Changing a minibinder against a bacterial DUF86 protein

The binder covers a mostly helical surface on its target, a bacterial DUF86 domain-containing protein. Stretches from near both ends of the target chain meet here, placing leucines, valines and alanines beside a cluster of charged side chains. The binder is an 84-residue miniprotein that meets this surface with its strands and loops.

The target sequence: MGIPSETMWTMTGDSKSAMQAKLTTMLRHLDELEKRLPAAVEAYLGDRDRQLAVERLCQLVVECAIDANALLLSALGEPPPQSAREGFEGVERNGVLDPSLSHLFRFTLVSFRHRLVHDYERLDNRIVHRTARRLLEAGRQYVAAVSAFLSRQV

The starting binder sequence: MSKFPININIQKSRNLYLPSVEVIRLEPGKKKVVVPMPAFSKKEAKEKIEEQYEKAEKFFGEPIDKEEFLEKAEKALEKALKNQ

Structure prediction before any mutation:
């Protein structure tokens, strides 16, 4: 009577609000990332201030998705994921992300975020530019997929 | 003098619209978000918000003025388009 009903009640109200706030933050970071990321890679390579901004924004976008996964799994009554990868596996298992989008996050974008945080002095700026472009599209797809899932919950 | 019990917000990012409908004036200390819904055009966003009228009314538990709901939806859409 208590725990599953309270989880579903939280999922339909307070959990949806927390999820919506995280998706809103993620979209704000994606919009700013798009503004800062020049279409021409050569303009990116010559602008260190822009490189720093893009690196930080990419990190924030991926962290929003990781946080949103944990919130969603908690609302569904699952234990907190032990890693970013487990978070994406969990939301895929629950039908939130299709396998292709989940795979991109698990095997490219989580690793990308790890390098942005821990190997920032060894970053290849051409790879960062290209991967940030992929993150723009994948990030908006993520927001749409999570929002669609939430719209189906009672 | 009465406060309308629904807030409608839309965030737009490129062609993605992320509307949400929030039912307010529930039990003290409680707030509910009805649905965030992805839409990929202005027309789709408007349609999806309008489809939420009955769910919002059910969450609120009392009749909601449909014309005022639709007016708030249009206002939220206009605001989202201006923030481009």
């Amino acid at each position: 009577m208590g725990i599953p009903s309270e989880t579903m009640w939280t999922m339909t109200g307070d959990s949806k609000s927390a999820m919506q706030a995280k998706l809103t933050t993620m979209l704000r970071h994606l919009d700013e990332l798009e503004k800062r990321l020049p279409a021409a890679v050569e303009a990116y390579l010559g602008d260190r201030d822009r490189q720093l901004a893009v690196e930080r924004l990419c990190q924030l976008v991926v962290e929003c998705a990781i946080d949103a996964n944990a919130l969603l799994l908690s609302a569904l009554g699952e234990p907190p994921p032990q890693s970013a990868r487990e978070g994406f596996e969990g939301v895929e298992r629950n039908g939130v992300l299709d396998p292709s989008l989940s795979h991109l996050f698990r095997f490219t974008l989580v690793s990308f975020r790890h390098r942005l945080v821990h190997d920032y002095e060894r970053l290849d700026n051409r790879i960062v530019h290209r991967t940030a472009r992929r993150l723009l599209e994948a990030g908006r797809q993520y927001v749409a997929a999570v929002s669609a899932f939430l719209s189906r919950q009672v | 003098m009465s406060k309308f019990p629904i807030n409608i917000n839309i965030q737009k990012s490129r062609n993605l619209y992320l509307p949400s409908v929030e039912v307010i004036r529930l039990e003290p200390g409680k707030k509910k978000v009805v649905v965030p819904m992805p839409a990929f055009s202005k027309k789709e966003a408007k349609e999806k918000i309008e489809e939420q009228y009955e769910k919002a009314e059910k969450f609120f538990g009392e009749p909601i003025d449909k014309e005022e709901f639709l007016e708030k939806a249009e206002k939220a859409l206009e605001k989202a388009l201006k923030n481009q």

A script makes each design by changing the parent, meaning the best design so far. All structures and outcomes here are computed predictions, and none has been checked by experiment. Changes are always in the binder.

The first design changes R to M at position 14, L to I at position 16 and K to L at position 30. In the parent, loop residue R14 forms a salt bridge with target E34 and lies against target R140. L16, on the second strand, touches target L27, while K30 has no lasting contact. The design ranks far lower, and the model cannot place it reliably. Methionine cannot form the salt bridge, which is one plausible cause.

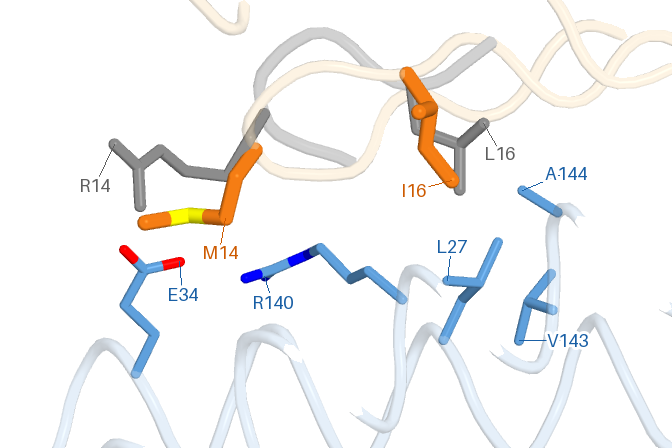
R to M at position 14 and L to I at position 16 are laid onto the parent's pose, with old side chains gray, new ones orange, and target residues including L27, E34 and R140 blue. In every panel, a dashed line is a polar contact in that particular model; only those that persist from model to model count as bonds in the text.

Next come K to F at position 32, M to F at position 37 and K to E at position 75. K32, on the third strand, grazes target G13, loop residue M37 rests on target S151, and K75, in the second helix, has no steady partner. This design ranks higher and becomes the parent, carrying all three changes forward. F37 only brushes target S151, and the other two make no lasting contact. The binder shifts, bringing its P36 against target Q20 and loosening its L18 from target V143, so the benefit may be indirect.

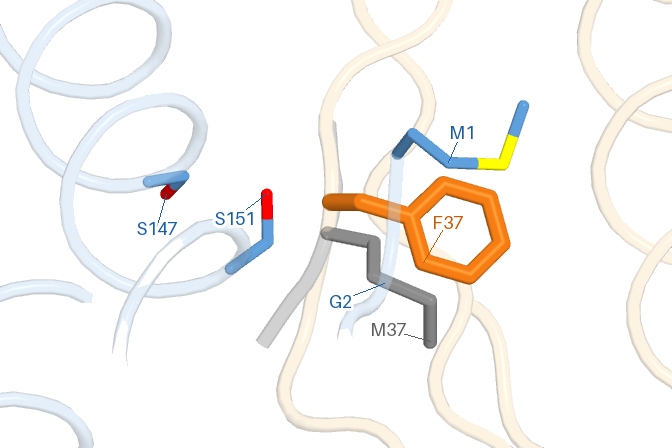
M to F at position 37 is shown with target S147 and S151.

The third design has K to E at position 3, N to E at position 9 and V to P at position 35. Only loop residue V35 has a regular partner, target S151. By the model, the result is less likely to bind. P35 still touches that serine, so the contacts do not explain the drop.

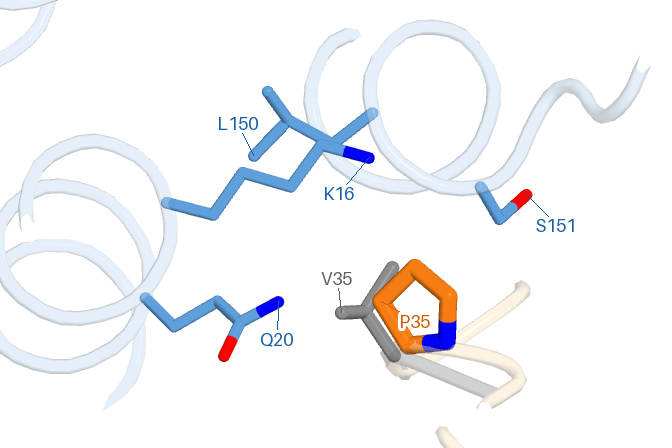
V to P at position 35 appears with target K16, L150 and S151.

Another design combines R to E at position 14, P to S at position 38 and Q to L at position 52. R14 pairs with target E34, loop residue P38 sits on target A144, S147 and A148, and Q52, in the first helix, has no steady contact. A much weaker binder is expected, with no dependable pose. Glutamate could repel target E34, and serine may cover the small target side chains less well than a proline ring.

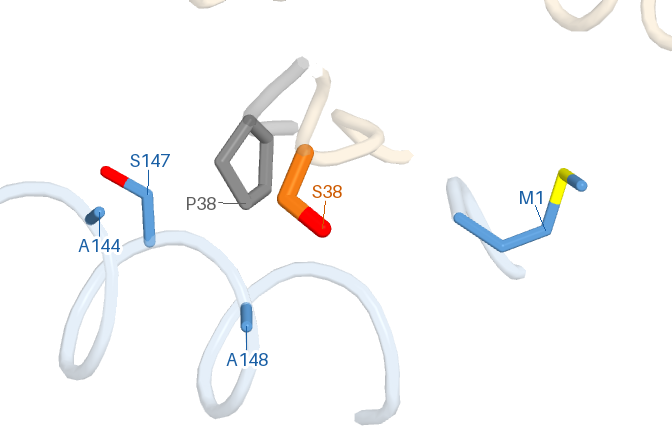
P to S at position 38 is laid onto the parent's pose beside target A144, S147 and A148.

The fifth design changes R to Y at position 14, P to S at position 36 and Q to I at position 52. R14 contacts target E34 and R140, loop residue P36 meets target Q20, and Q52 has no regular partner. It ranks far below the parent, and its placement is uncertain. Losing the positive charge or loosening the proline-containing loop could each be responsible.

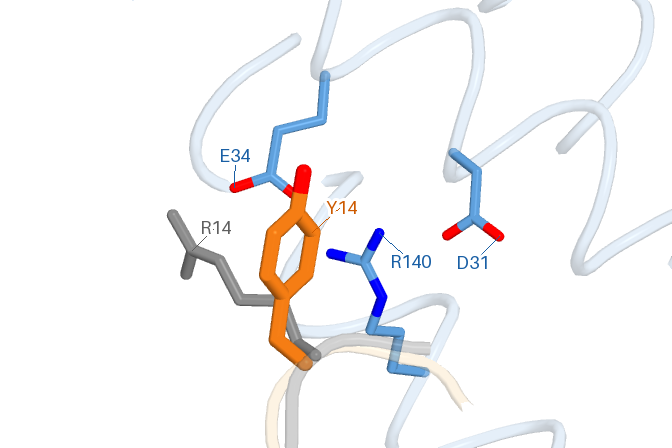
R to Y at position 14 is laid onto the parent's pose near target D31, E34 and R140.

Then come Q to Y at position 11, S to V at position 13 and F to L at position 40. Q11 and S13, on the first strand, both touch target L27, and S13 hydrogen-bonds to target D31 and R140. Loop residue F40 leans on target A144. The model finds this design much less likely to bind and settles on no pose. Valine lacks serine's hydroxyl, so lost hydrogen bonds are a reasonable suspect.

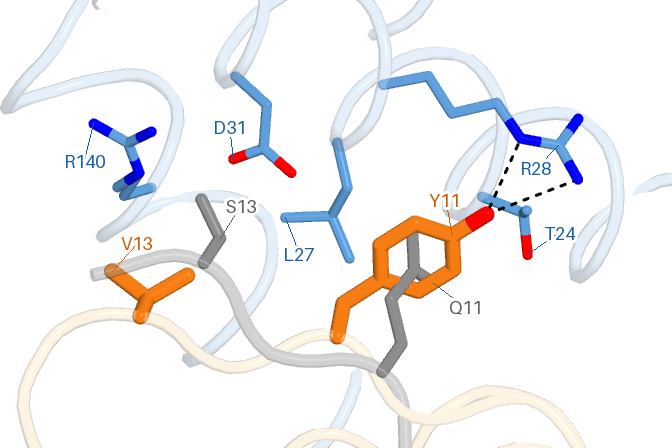
Q to Y at position 11 and S to V at position 13 appear with target L27, D31 and R140.

The seventh design has K to E at position 3, V to G at position 35 and K to L at position 55. V35 touches target S151, while neither lysine holds a contact. It ranks far lower, without a reliable placement. Glycine removes a side chain and frees the backbone, which may unsettle the loop.

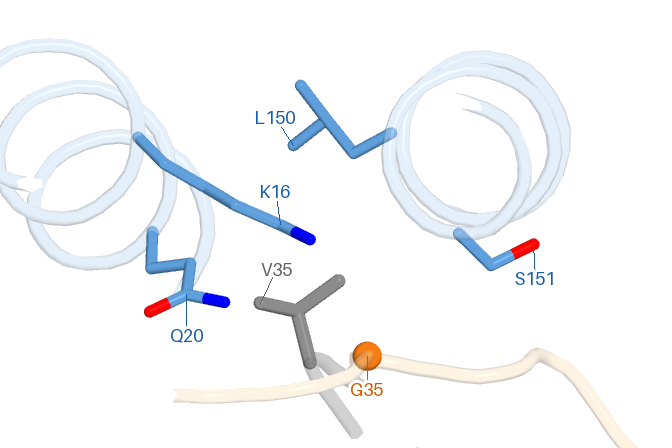
V to G at position 35 is shown with target K16, L150 and S151.

The next changes are R to A at position 14, F to L at position 37 and P to V at position 38. R14 pairs with target E34, F37 skims target S151, and P38 covers target A144, S147 and A148. This is expected to be a far weaker binder, and its contacts cannot be read with confidence. It gives up both the charge pair and the proline ring, and either might matter.

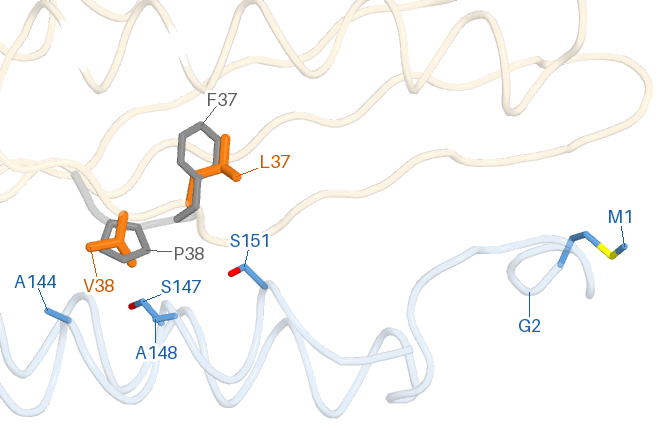
F to L at position 37 and P to V at position 38 appear with target A144, S147, A148 and S151.

The ninth design changes L to K at position 16, P to S at position 38 and E to D at position 51. L16 and P38 share target A144, P38 also reaches target S147 and A148, and helical E51 has no steady partner. Binding is much less likely, by the model, and no clear pose emerges even with R14 intact. A charge and a hydroxyl probably suit this largely nonpolar patch poorly.

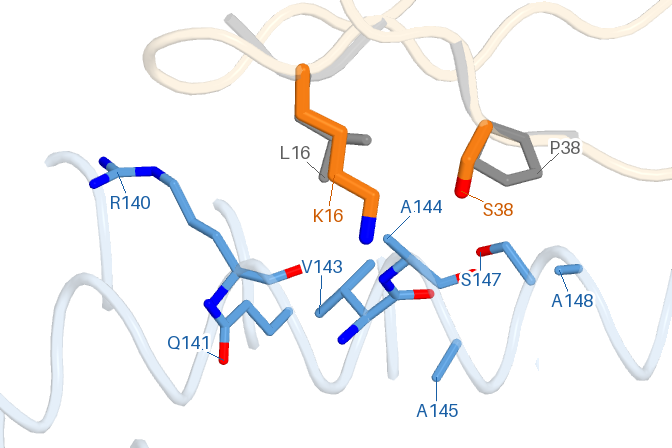
L to K at position 16 and P to S at position 38 are laid onto the parent's pose near target V143, A144 and A148.

Next are R to N at position 14, P to G at position 36 and K to E at position 48. R14 meets target E34 and R140, P36 rests on target Q20, and helical K48 makes no lasting contact. The design falls far down the ranking and has no trustworthy pose. Asparagine is short and neutral and glycine is flexible, so either loop may lose its hold.

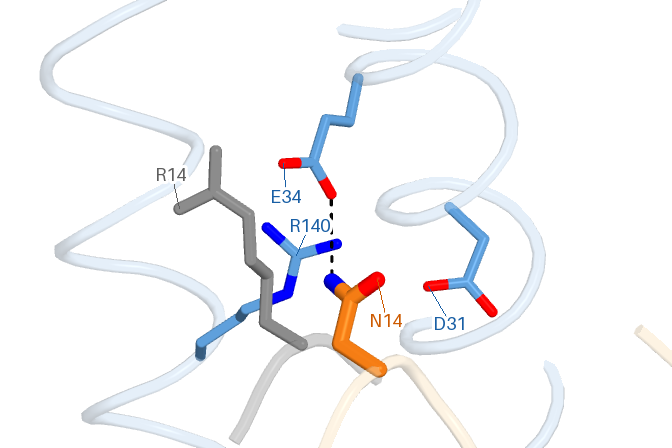
R to N at position 14 is shown with target D31, E34 and R140.

The eleventh design pairs S to N at position 20 with V to P at position 35. S20, on the second strand, has no steady contact in this parent, and V35 touches target S151. It ranks much lower, with its placement unresolved. The third design kept a pose with P35, so suspicion falls on N20, although the accompanying changes differ.

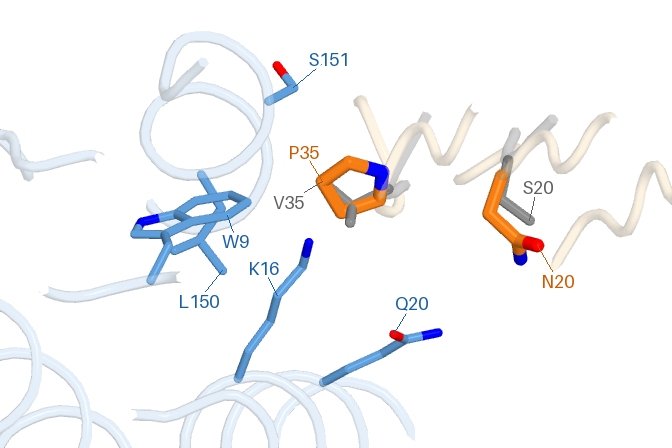
S to N at position 20 and V to P at position 35 appear with target K16, Q20 and S151.

Another design has F to I at position 32, P to I at position 38 and K to F at position 55. Only P38 is regularly engaged, on target A144, S147 and A148. The model expects a much weaker binder and offers no firm pose. Serine, valine and isoleucine at position 38 have now all accompanied large drops, suggesting that proline's shape matters beyond its nonpolar character.

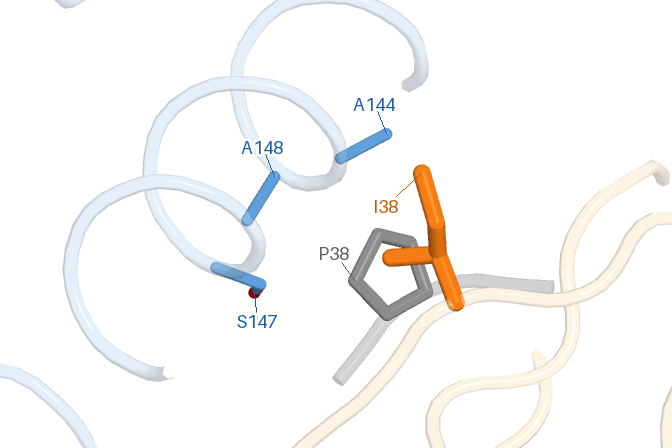
P to I at position 38 is laid onto the parent's pose beside target A144, S147 and A148.

The thirteenth design changes F to I at position 37 and E to K at position 51. F37 lightly touches target S151, and E51 has no regular partner. It is far less likely to bind, by the model, which cannot position it reliably. Such sparse contacts do not account for so large an effect.

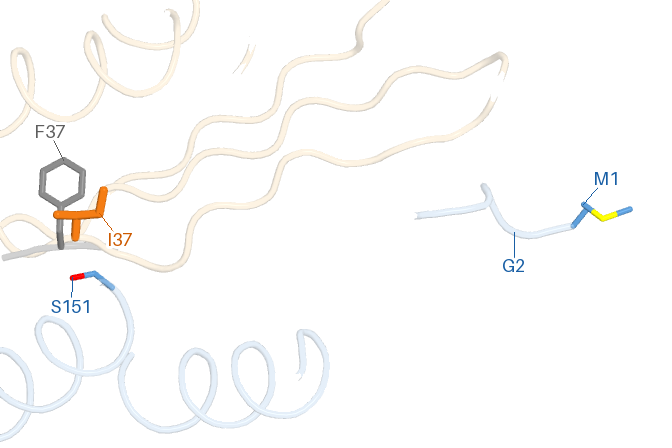
F to I at position 37 is shown with target M1, G2 and S151.

Then come N to E at position 9 and R to K at position 14. N9, on the first strand, has no lasting contact, while R14 pairs with target E34 and lies against target R140. A stronger binder is expected, and both changes pass into the new parent. K14 keeps the salt bridge and the contact with target R140, E9 finds no steady partner, and binder S13 slips off target L27. Lysine is probably tolerated because it preserves the charge, but the contacts leave the gain unexplained.

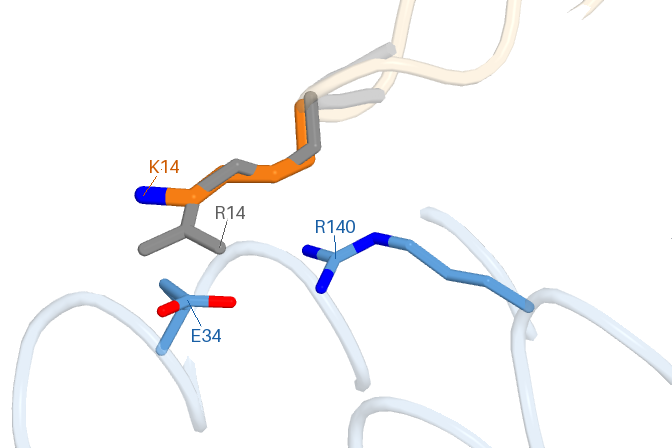
R to K at position 14 appears with target E34 and R140.

The fifteenth design has Q to Y at position 11 and L to Y at position 18. Q11 rests on target L27, and L18, on the second strand, grazes target L27, V143 and S147. It ranks lower than the parent. Y11 now touches target L27, R28 and D31, hydrogen-bonding to the aspartate, and Y18 sits on target L27 and V143. The binder shifts, gaining hydrogen bonds to target S17 and Q20, but its K14 leaves target R140 and its L16 leaves target V143 and A144. The larger rings may win local contacts at the expense of overall fit.

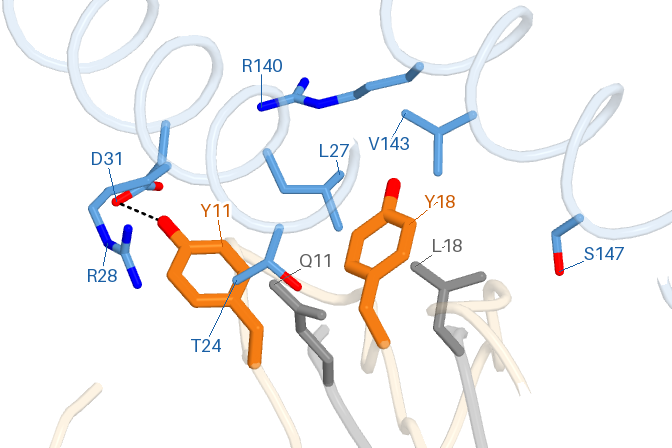
Q to Y at position 11 and L to Y at position 18 appear with target L27, R28, D31 and V143.

Next are K to R at position 14, S to N at position 20 and L to E at position 81. K14 contacts target E34 and R140, while S20 and helical L81 have no steady partners. The design is expected to bind much more weakly, and its pose is uncertain. Earlier parents carried R14, so the other changes are likelier causes, particularly N20, which has accompanied a large drop before.

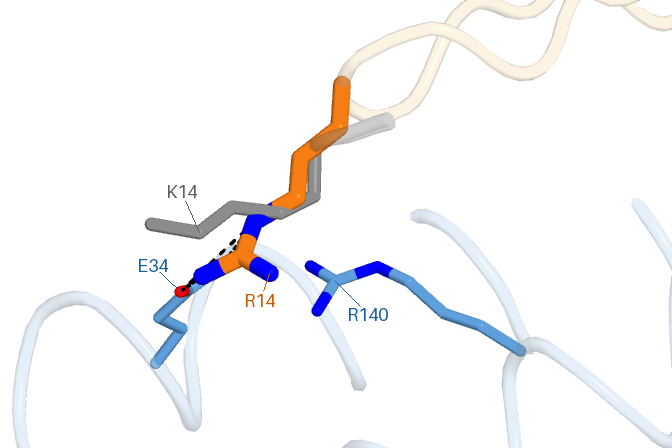
K to R at position 14 is shown with target E34 and R140.

The seventeenth design changes P to D at position 5, K to R at position 14 and I to T at position 24. K14 contacts target E34 and R140, while strand residues P5 and I24 hold no regular contacts. It ranks far higher and becomes the parent with all three changes. R14 keeps both partners despite the nearby positive charge of target R140, and neither D5 nor T24 engages the target steadily. Binder Q11 gains packing and a hydrogen bond with target R28, and binder S13 returns to target L27. Binder V35 and P38 lose target S151 and A144, respectively. The strands may sit better, but no single change can take the credit.

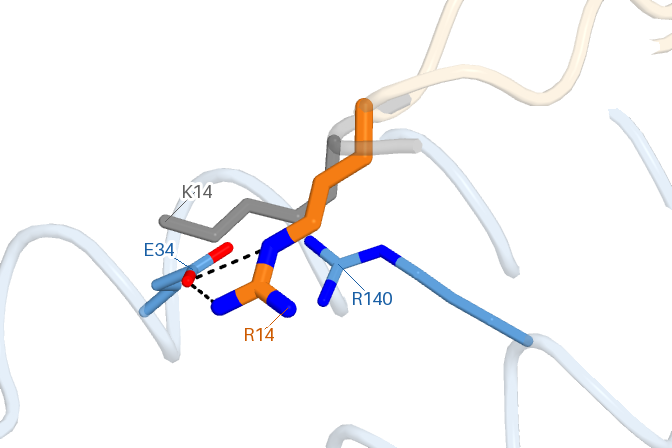
K to R at position 14 appears beside target E34 and R140.

Another design combines R to A at position 14, P to F at position 19 and P to E at position 38. R14 pairs with target E34, the backbone of strand residue P19 hydrogen-bonds to target Q20, and P38 lies on target S147 and A148. By the model it is much less likely to bind, and no reliable pose remains. The lost charge pair, an altered strand or a charge beside the target alanine could each contribute.

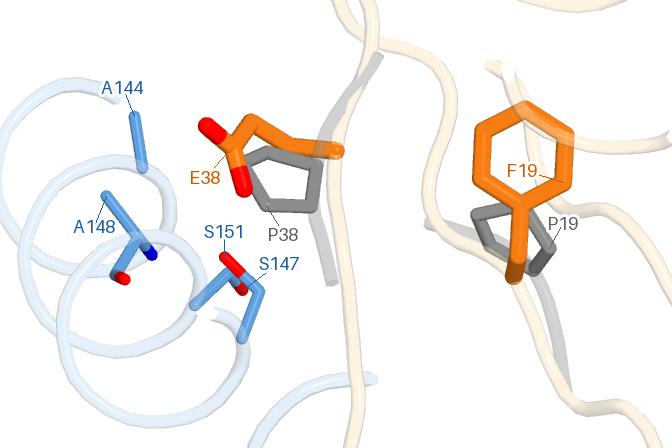
P to F at position 19 and P to E at position 38 are shown with target A144, S147, A148 and S151.

The best design overall is the seventeenth, which ranks far above the start and has a confidently predicted interface. It differs from the start by D5, E9, T24, F32, F37 and E75.

Its sequence: MSKFDINIEIQKSRNLYLPSVEVTRLEPGKKFVVVPFPAFSKKEAKEKIEEQYEKAEKFFGEPIDKEEFLEKAEEALEKALKNQ

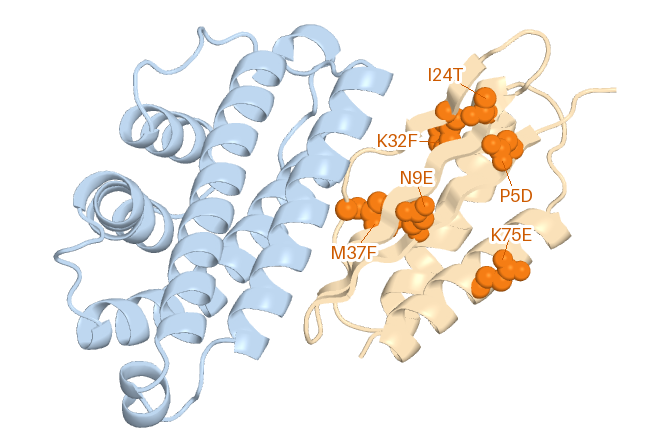
The whole final complex is shown with the target pale blue, the binder pale orange and the side chains that differ from the start as orange spheres.

At the charged end of this surface, the predictions favor arginine or lysine at binder position 14, opposite target E34. They also favor polar residues on the first strand, with S13 hydrogen-bonding to target D31 and R140, and Q11 to target R28. In the middle, leucines at binder positions 16 and 18 together cover target L23, L27, V143 and A144. Binder P19, S20 and E22 meet the polar target residues Q20 and S17.

The rest of the predicted interface uses nonpolar binder side chains. V33 and V35 lie by target K16, P36 nestles among target M19, Q20, L23, S147 and L150, P38 covers target S147 and A148, and F40 rests on target A144.

The predictions disfavor neutral or acidic residues at position 14, replacing the prolines at 36 and 38, lysine at 16, asparagine at 20, glycine or proline at 35, and paired tyrosines at 11 and 18. Each warning is an inference from changes made in groups. What the predictions favor is keeping the chemistry of the main contacts while varying residues that touch the target little or not at all.